How does an antibody grip a surface that mixes lysine and arginine with polar glutamines, exposed backbone and a few oily side chains? Charges need partners, and polar groups that lose their water need new hydrogen bonds. That is the problem posed by this site on a YbaB/EbfC family DNA-binding protein from Allokutzneria.

Target sequence: MFEARIVEFEQLKRDIDEKLEQVQFMTAALASERFQAWSQKRNVQAVVNGNGELLDIIVAKGALRSAHPHLLGPEVVEAVSAARGLAGAENRRRLRNIVPTMVPDDEER

Starting antibody Fv: VH: EVQLVESGGGLVQPGGSLRLSCAASGYTFSDNFINWVRQAPGKGLEWVGWIDTDDGSPTYAADFKRRFTFSLDTSKSTAYLQMNSLRAEDTAVYYCAKEENSDGNGLKTMGVWGQGTLVTVSS VL: DIQMTQSPSSLSASVGDRVTITCSASQDISKQLNWYQQKPGKAPKVLIYFASRLQSGVPSRFSGSGSGTDFTLTISSLQPEDFATYYCQQMHTPEFTFGQGTKVEIK

In silico complex, binder last:
Amino acid sequence: MFEARIVEFEQLKRDIDEKLEQVQFMTAALASERFQAWSQKRNVQAVVNGNGELLDIIVAKGALRSAHPHLLGPEVVEAVSAARGLAGAENRRRLRNIVPTMVPDDEER
Amino acid sequence: EVQLVESGGGLVQPGGSLRLSCAASGYTFSDNFINWVRQAPGKGLEWVGWIDTDDGSPTYAADFKRRFTFSLDTSKSTAYLQMNSLRAEDTAVYYCAKEENSDGNGLKTMGVWGQGTLVTVSS
Amino acid sequence: DIQMTQSPSSLSASVGDRVTITCSASQDISKQLNWYQQKPGKAPKVLIYFASRLQSGVPSRFSGSGSGTDFTLTISSLQPEDFATYYCQQMHTPEFTFGQGTKVEIK
């Protein structure tokens, strides 16, 4: 019957709209959150928000006294990548709770 | 299979010196930081510092910078804590702990601990 | 150095009780806080990392929450084996610090 199909359509639309609203709320909330990681050598810390935007780079005081300050560049890349990894994992975890069939497992990352 | 074993604790007089050992096995020694943590009898955990086992770079808690020194013997997969100018308040069980990545994003914990070695500073 | 203050310093509770322990940092440490359990005569063991993530092999009755300066460890239904001292620890700065500990006693 056409009426039964219309009801199914309206329910699907409501379900999709609800999920979209939850994802939008999640993205806005993540923008205000902070994720931080040190480089492996702990000379550089990077701070990003939950959407991976770089907010700050912090260089440890002892690292500025190093004989090789030019080697801090690779540590910056490492720290930023690590901080973005943390933010990405949290983003995927929250998204999985909203739309489980659209998000790969964290082990695959 | 991953194991840390502290040794070198004992009784020492105030003003004395003592060197503790932390022998590591079951993993690649240069891949993880070693932390030293102490616990006075009946008290809480106190972080002493860590050493990067790749290049020997140390970081100390402020209270220990002048009296304690970390070093390594990479051929023996062993970290050392040299304690100088010991005081009665340095009486504690001293632990070494290996840092571990708790997941693939590099989140660190002190995941493996030794059994501890007792240092008693008394006249 | 970042100061970590735990509350309470000790508590007594019955089996089945919900137990809550708090940890306050002297500055923003984001979520870079771990919780450890130490039983008498033993080395500490990791329970929670990154404020809220359960370490593998830890019972699901343990949970953590918080971000910034205020953090909570919760045991939803206290068991006899949970008699221990609990420590928070920050790893936000290279100079790590522990809270002073919370001793949990079972009646």

The structures here are predicted, and the binding verdicts are computed from them, with nothing measured. Numbering runs sequentially along each chain and follows no antibody scheme. Each candidate is made from, and compared with, the working design, meaning the best so far.

Light-chain Q32, in CDR-L1, rests against target Q36 and hydrogen-bonds to its backbone. Could Q32->I boost binding?

Prediction: No, it likely reduces binding. Isoleucine only grazes target Q36 and Q45, and light-chain S30 loses its bond to the target R34 backbone. A hydrocarbon side chain cannot replace the amide's hydrogen bond, which probably helps seat this loop.

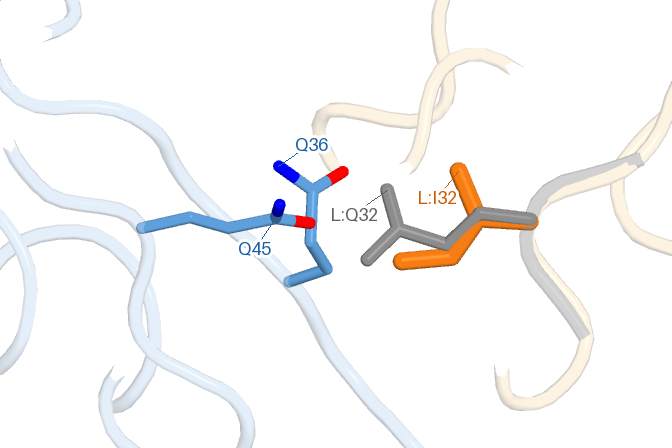
Light-chain Q32->I near target Q36 and Q45, with the old side chain gray, the new one orange and target residues blue. These views use one predicted model apiece and draw its polar contacts as dashes; some don't hold up in repeat predictions, and the text doesn't count them.

Heavy-chain F33, in CDR-H1, lies against target R42, while light-chain S30 touches target Q36 and bonds to the R34 backbone. In what direction, if any, would heavy-chain F33->A + light-chain S30->G move binding?

Prediction: Sharply downward. No reliable complex emerges. Removing both an aromatic face and a hydroxyl could loosen each chain's hold, though their shares cannot be separated.

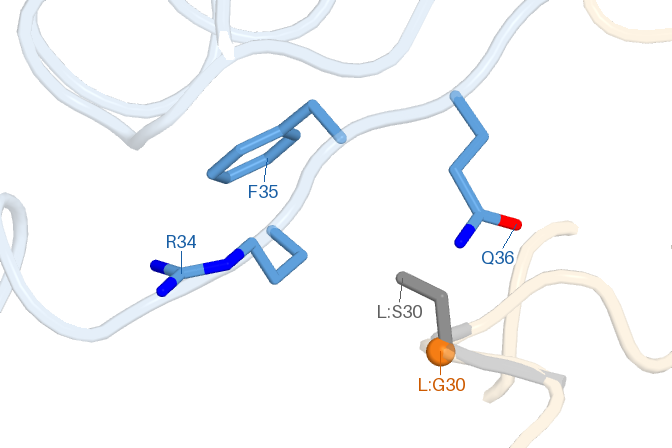
Light-chain S30->G beside target R34, F35 and Q36.

Light-chain I29 just brushes target Q36, and light-chain R53, in CDR-L2, sits near the like-charged target R93. True or false: light-chain I29->L + R53->L strengthens binding.

Prediction: False; binding gets weaker. Removing a repulsion sounds helpful, but the antibody's placement becomes uncertain, and the old contacts do not explain why.

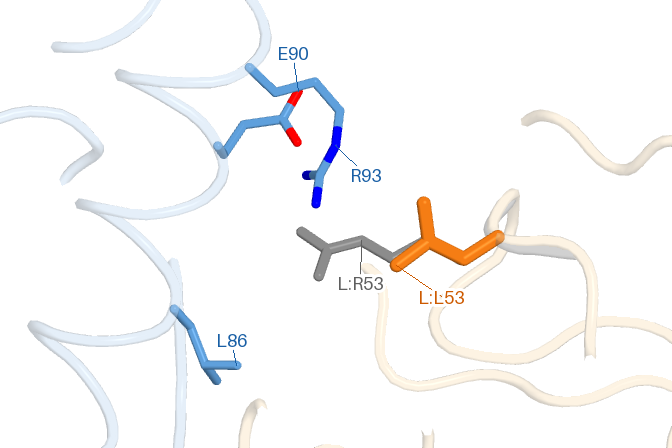
Light-chain R53->L with target L86, E90 and R93.

Heavy-chain D55, in CDR-H2, forms a salt bridge with target K41, and heavy-chain E99, in CDR-H3, forms one with target R42. How does heavy-chain D55->Q + E99->D change affinity?

Prediction: It probably lowers it greatly. The model finds no convincing arrangement. Glutamine gives up the charge and aspartate shortens the reach, so either salt bridge may suffer.

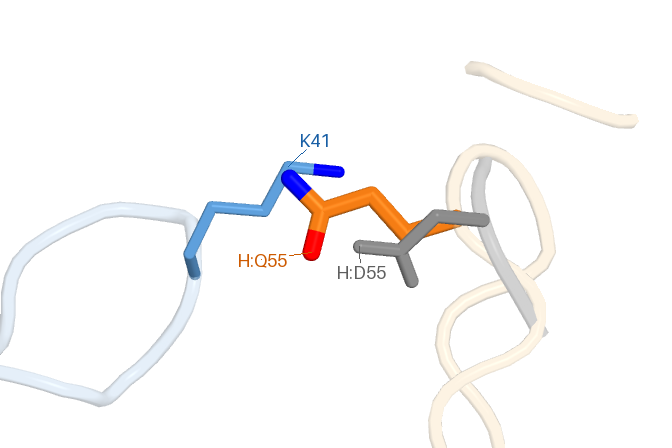
Heavy-chain D55->Q next to target K41.

Heavy-chain W50, in CDR-H2, presses on target R42, and light-chain Q32 bonds to the target Q36 backbone. Does heavy-chain W50->E + light-chain Q32->H make the antibody stickier?

Prediction: No, much less sticky. The binding geometry is left unresolved. Glutamate could pair with arginine but lacks tryptophan's broad face, and histidine may not reproduce glutamine's bond.

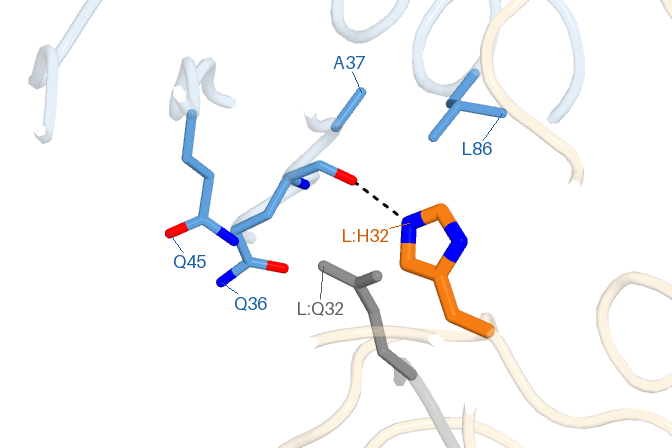
Light-chain Q32->H among target Q36, A37, Q45 and L86.

Heavy-chain G106, in CDR-H3, has no lasting contact with the target. What does G106->Y mean for target engagement?

Prediction: Probably stronger engagement. Tyrosine settles onto target A82, G85 and L86, although light-chain F96 slips back from target R42. The small alanine and glycine plausibly leave room for a ring to bury nonpolar helix surface. This candidate becomes the working design.

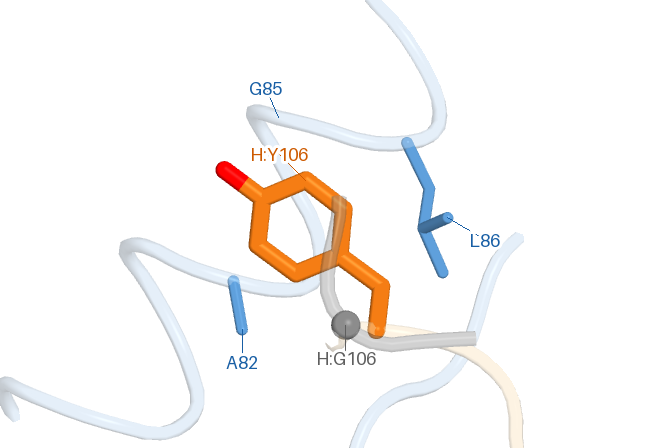
Heavy-chain G106->Y with target A82, G85 and L86.

Heavy-chain F33 leans on target R42, which light-chain F96, in CDR-L3, now only skims. Could heavy-chain F33->L + light-chain F96->Y improve binding?

Prediction: No, it likely reduces binding severely. No trustworthy complex is found. Leucine stays oily but offers arginine no aromatic face, and the added hydroxyl may also fit poorly.

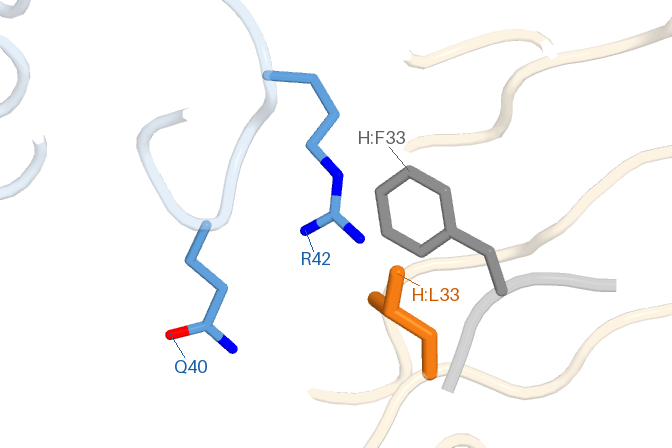
Heavy-chain F33->L near target Q40 and R42.

Heavy-chain D54 pairs with the charge of target K41, and heavy-chain Y106 covers target A82, G85 and L86. Which way, if any, would heavy-chain D54->W + Y106->R move binding?

Prediction: Steeply downward. The antibody has no dependable placement. One replacement removes a partner for lysine and the other brings charge to a nonpolar patch, so both are plausible causes.

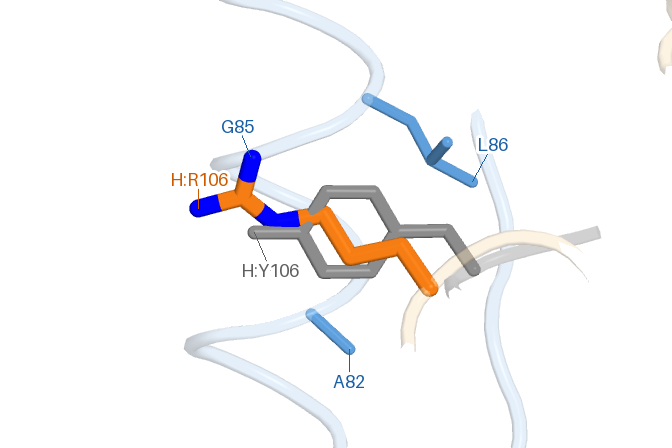
Heavy-chain Y106->R alongside target A82, G85 and L86.

Heavy-chain K108 lightly touches target Q40 and R42. Light-chain R53, still near target R93, makes a salt bridge with target E90 in the working design. True or false: heavy-chain K108->E + light-chain R53->D strengthens binding.

Prediction: False; binding gets much weaker. The docking becomes uncertain. Acids might seem suited to the nearby arginines, but the new aspartate could repel target E90, and the glutamate could crowd the antibody's own acids.

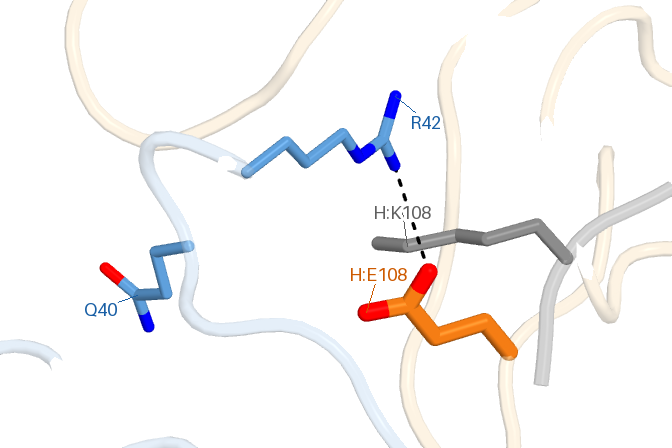
Heavy-chain K108->E close to target Q40 and R42.

Heavy-chain G104 makes no consistent target contact. Light-chain H92, in CDR-L3, rests on target Q36 and uses its backbone to bond with target W38 and Q45. How does heavy-chain G104->K + light-chain H92->S affect affinity?

Prediction: It probably raises it. Lysine reaches target E108, serine keeps the backbone bond to target W38, and light-chain F96 returns to target R42. Heavy-chain Y106 loses target L86, and light-chain S30 loses a bond to target Q36. Added reach toward the acidic tail or reduced crowding could explain the gain. Both replacements join the working design.

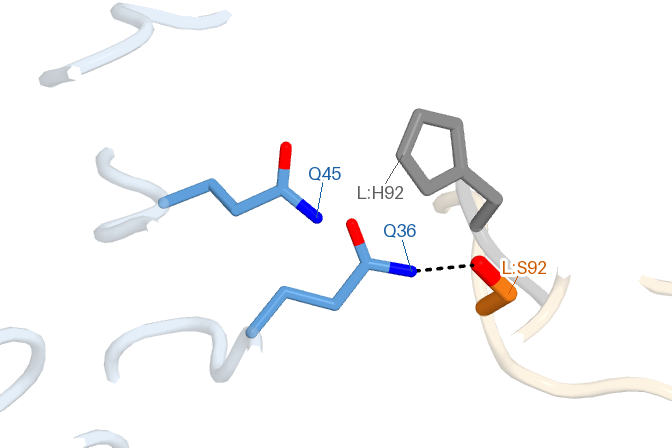
Light-chain H92->S by target Q36 and Q45.

Heavy-chain F33 now touches both target K41 and R42, and heavy-chain E99 keeps its salt bridge to that arginine. Does heavy-chain F33->D + E99->K make the antibody stickier?

Prediction: No, far less sticky. No credible complex forms in the model. The new acid apparently cannot make up for a lost ring and a positive charge beside arginine.

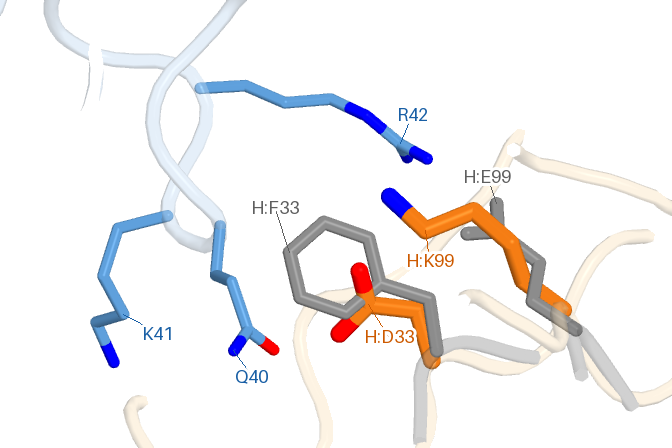
Heavy-chain F33->D + E99->K with target Q40, K41 and R42.

Heavy-chain E99 and light-chain F96 both meet target R42, by charge and by packing respectively. What follows for engagement from heavy-chain E99->N + light-chain F96->T?

Prediction: Probably much weaker engagement. The pose cannot be pinned down. The arginine loses its counter-charge and an aromatic neighbor together, which likely makes it costlier to bury.

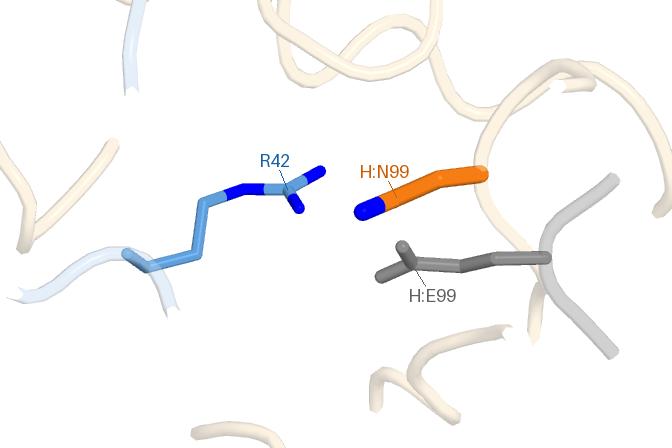
Heavy-chain E99->N beside target R42.

Heavy-chain F33 lies against target K41 and R42, while light-chain R53 currently has no stable target partner. Could heavy-chain F33->S + light-chain R53->K boost binding?

Prediction: No, it likely reduces binding greatly. Neither new residue holds the target. Heavy-chain N105 gains target A82 and heavy-chain Y106 gains target S39 and E78, but heavy-chain K104 leaves target E108 and light-chain S92 loses its bond to target W38. The missing ring is the likelier cause, since the light-chain change is conservative, though neither is tested alone.

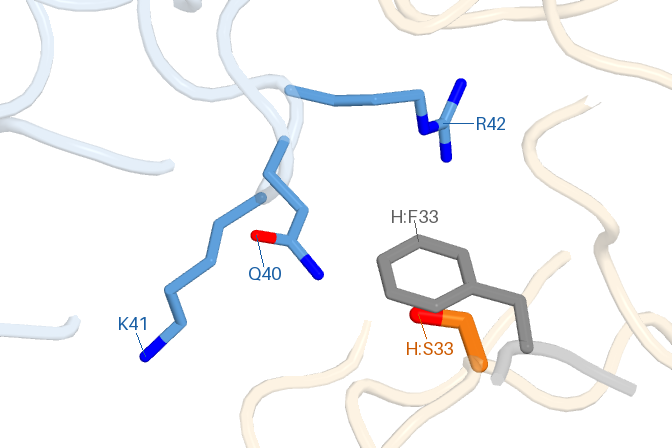
Heavy-chain F33->S near target Q40, K41 and R42.

In CDR-H3, heavy-chain K104 touches target E108 and heavy-chain L107 sits on target L86. In what direction, if any, would heavy-chain K104->L + L107->Y move binding?

Prediction: No direction; it stays about level. The new leucine takes up target L86, which the tyrosine only brushes. Light-chain S30 gains the target R34 backbone and light-chain F50 gains target F35, while heavy-chain F33 loses target K41 and light-chain F96 loses target R42. These trades seem to cancel, and the working design stands.

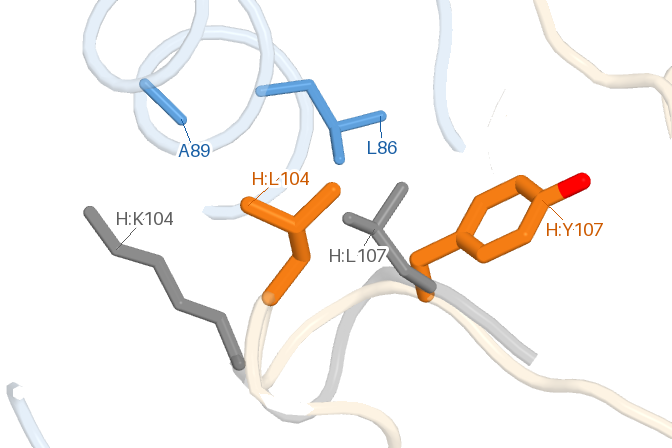
Heavy-chain K104->L + L107->Y with target L86 and A89.

Light-chain K31, in CDR-L1, has no persistent contact at this stage, and light-chain P94, in CDR-L3, rests on target W38. True or false: light-chain K31->Y + P94->L strengthens binding.

Prediction: True, binding improves. Tyrosine lies on target F35 and hydrogen-bonds to target E33 and R94, while leucine spans target W38 and R42. Light-chain S30 regains target R34 and Q36, and light-chain S92 bonds to target Q45, though heavy-chain F33 loses target K41 and light-chain F96 loses target R42. A ring with a hydroxyl plausibly suits this mixed patch, and leucine offers more reach than proline. The pair shares the credit and is carried forward.

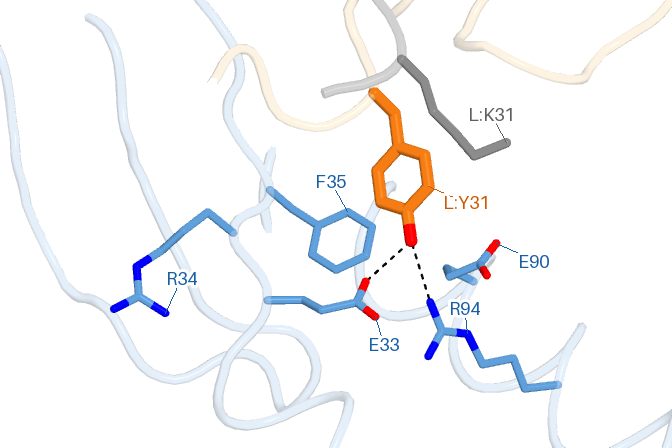
Light-chain K31->Y among target E33, R34, F35, E90 and R94.

Light-chain I29 makes only glancing contact with target Q36. How does I29->N change affinity?

Prediction: It probably lowers it. Asparagine finds no steady partner, light-chain S30 stops packing on target Q36, and light-chain S92 loses its bond to that residue. Heavy-chain Y106 and light-chain F96 gain contacts with target G85 and R42, respectively, without making up the difference. Isoleucine may support the loop from within, a job sensitive to both shape and polarity.

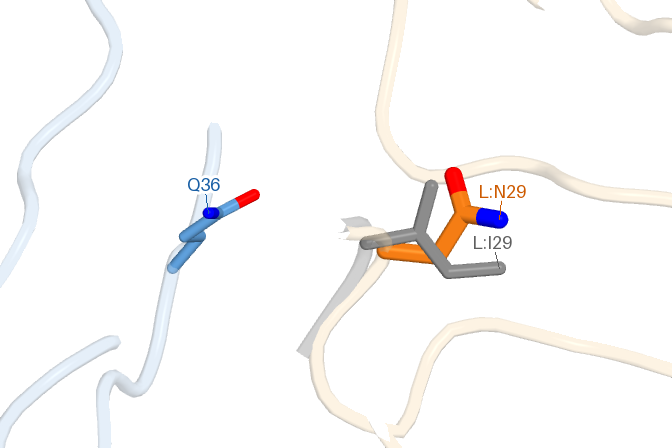
Light-chain I29->N near target Q36.

The best design overall carries heavy-chain G104->K + G106->Y and light-chain K31->Y + H92->S + P94->L. It is predicted to bind far better than the start, with a confidently modelled interface.

Final antibody Fv: VH: EVQLVESGGGLVQPGGSLRLSCAASGYTFSDNFINWVRQAPGKGLEWVGWIDTDDGSPTYAADFKRRFTFSLDTSKSTAYLQMNSLRAEDTAVYYCAKEENSDKNYLKTMGVWGQGTLVTVSS VL: DIQMTQSPSSLSASVGDRVTITCSASQDISYQLNWYQQKPGKAPKVLIYFASRLQSGVPSRFSGSGSGTDFTLTISSLQPEDFATYYCQQMSTLEFTFGQGTKVEIK

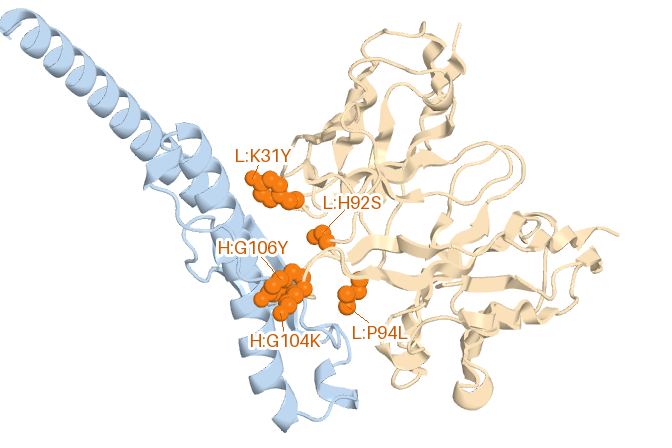
The final complex, with the target pale blue, the antibody pale orange and the changed side chains as orange spheres.

So what does this target want? The predictions favor acids at heavy-chain D52, D54 and D55 around target K41, and heavy-chain E99 with the rings of F33 and W50 around target R42. Along the target strand from R34 to W38, they favor hydrogen bonds from light-chain S30, Q32 and S92, with light-chain L94 covering target W38 and R42. The target helix suits nonpolar packing from heavy-chain Y106 and L107 and light-chain F50 around A82 and L86, while light-chain Y31 serves the mixed patch of target E33, F35 and R94. The heavy-chain Y106 gain is the only one isolated by a single replacement. Heavy-chain K104, which finally rests on target R109, appears less exacting.

The predictions argue against making light-chain Q32 oily or light-chain I29 polar. They also discourage removing the rings and acids around target K41 and R42: every candidate altering heavy-chain F33 or E99 fares far worse, although each carries another replacement too.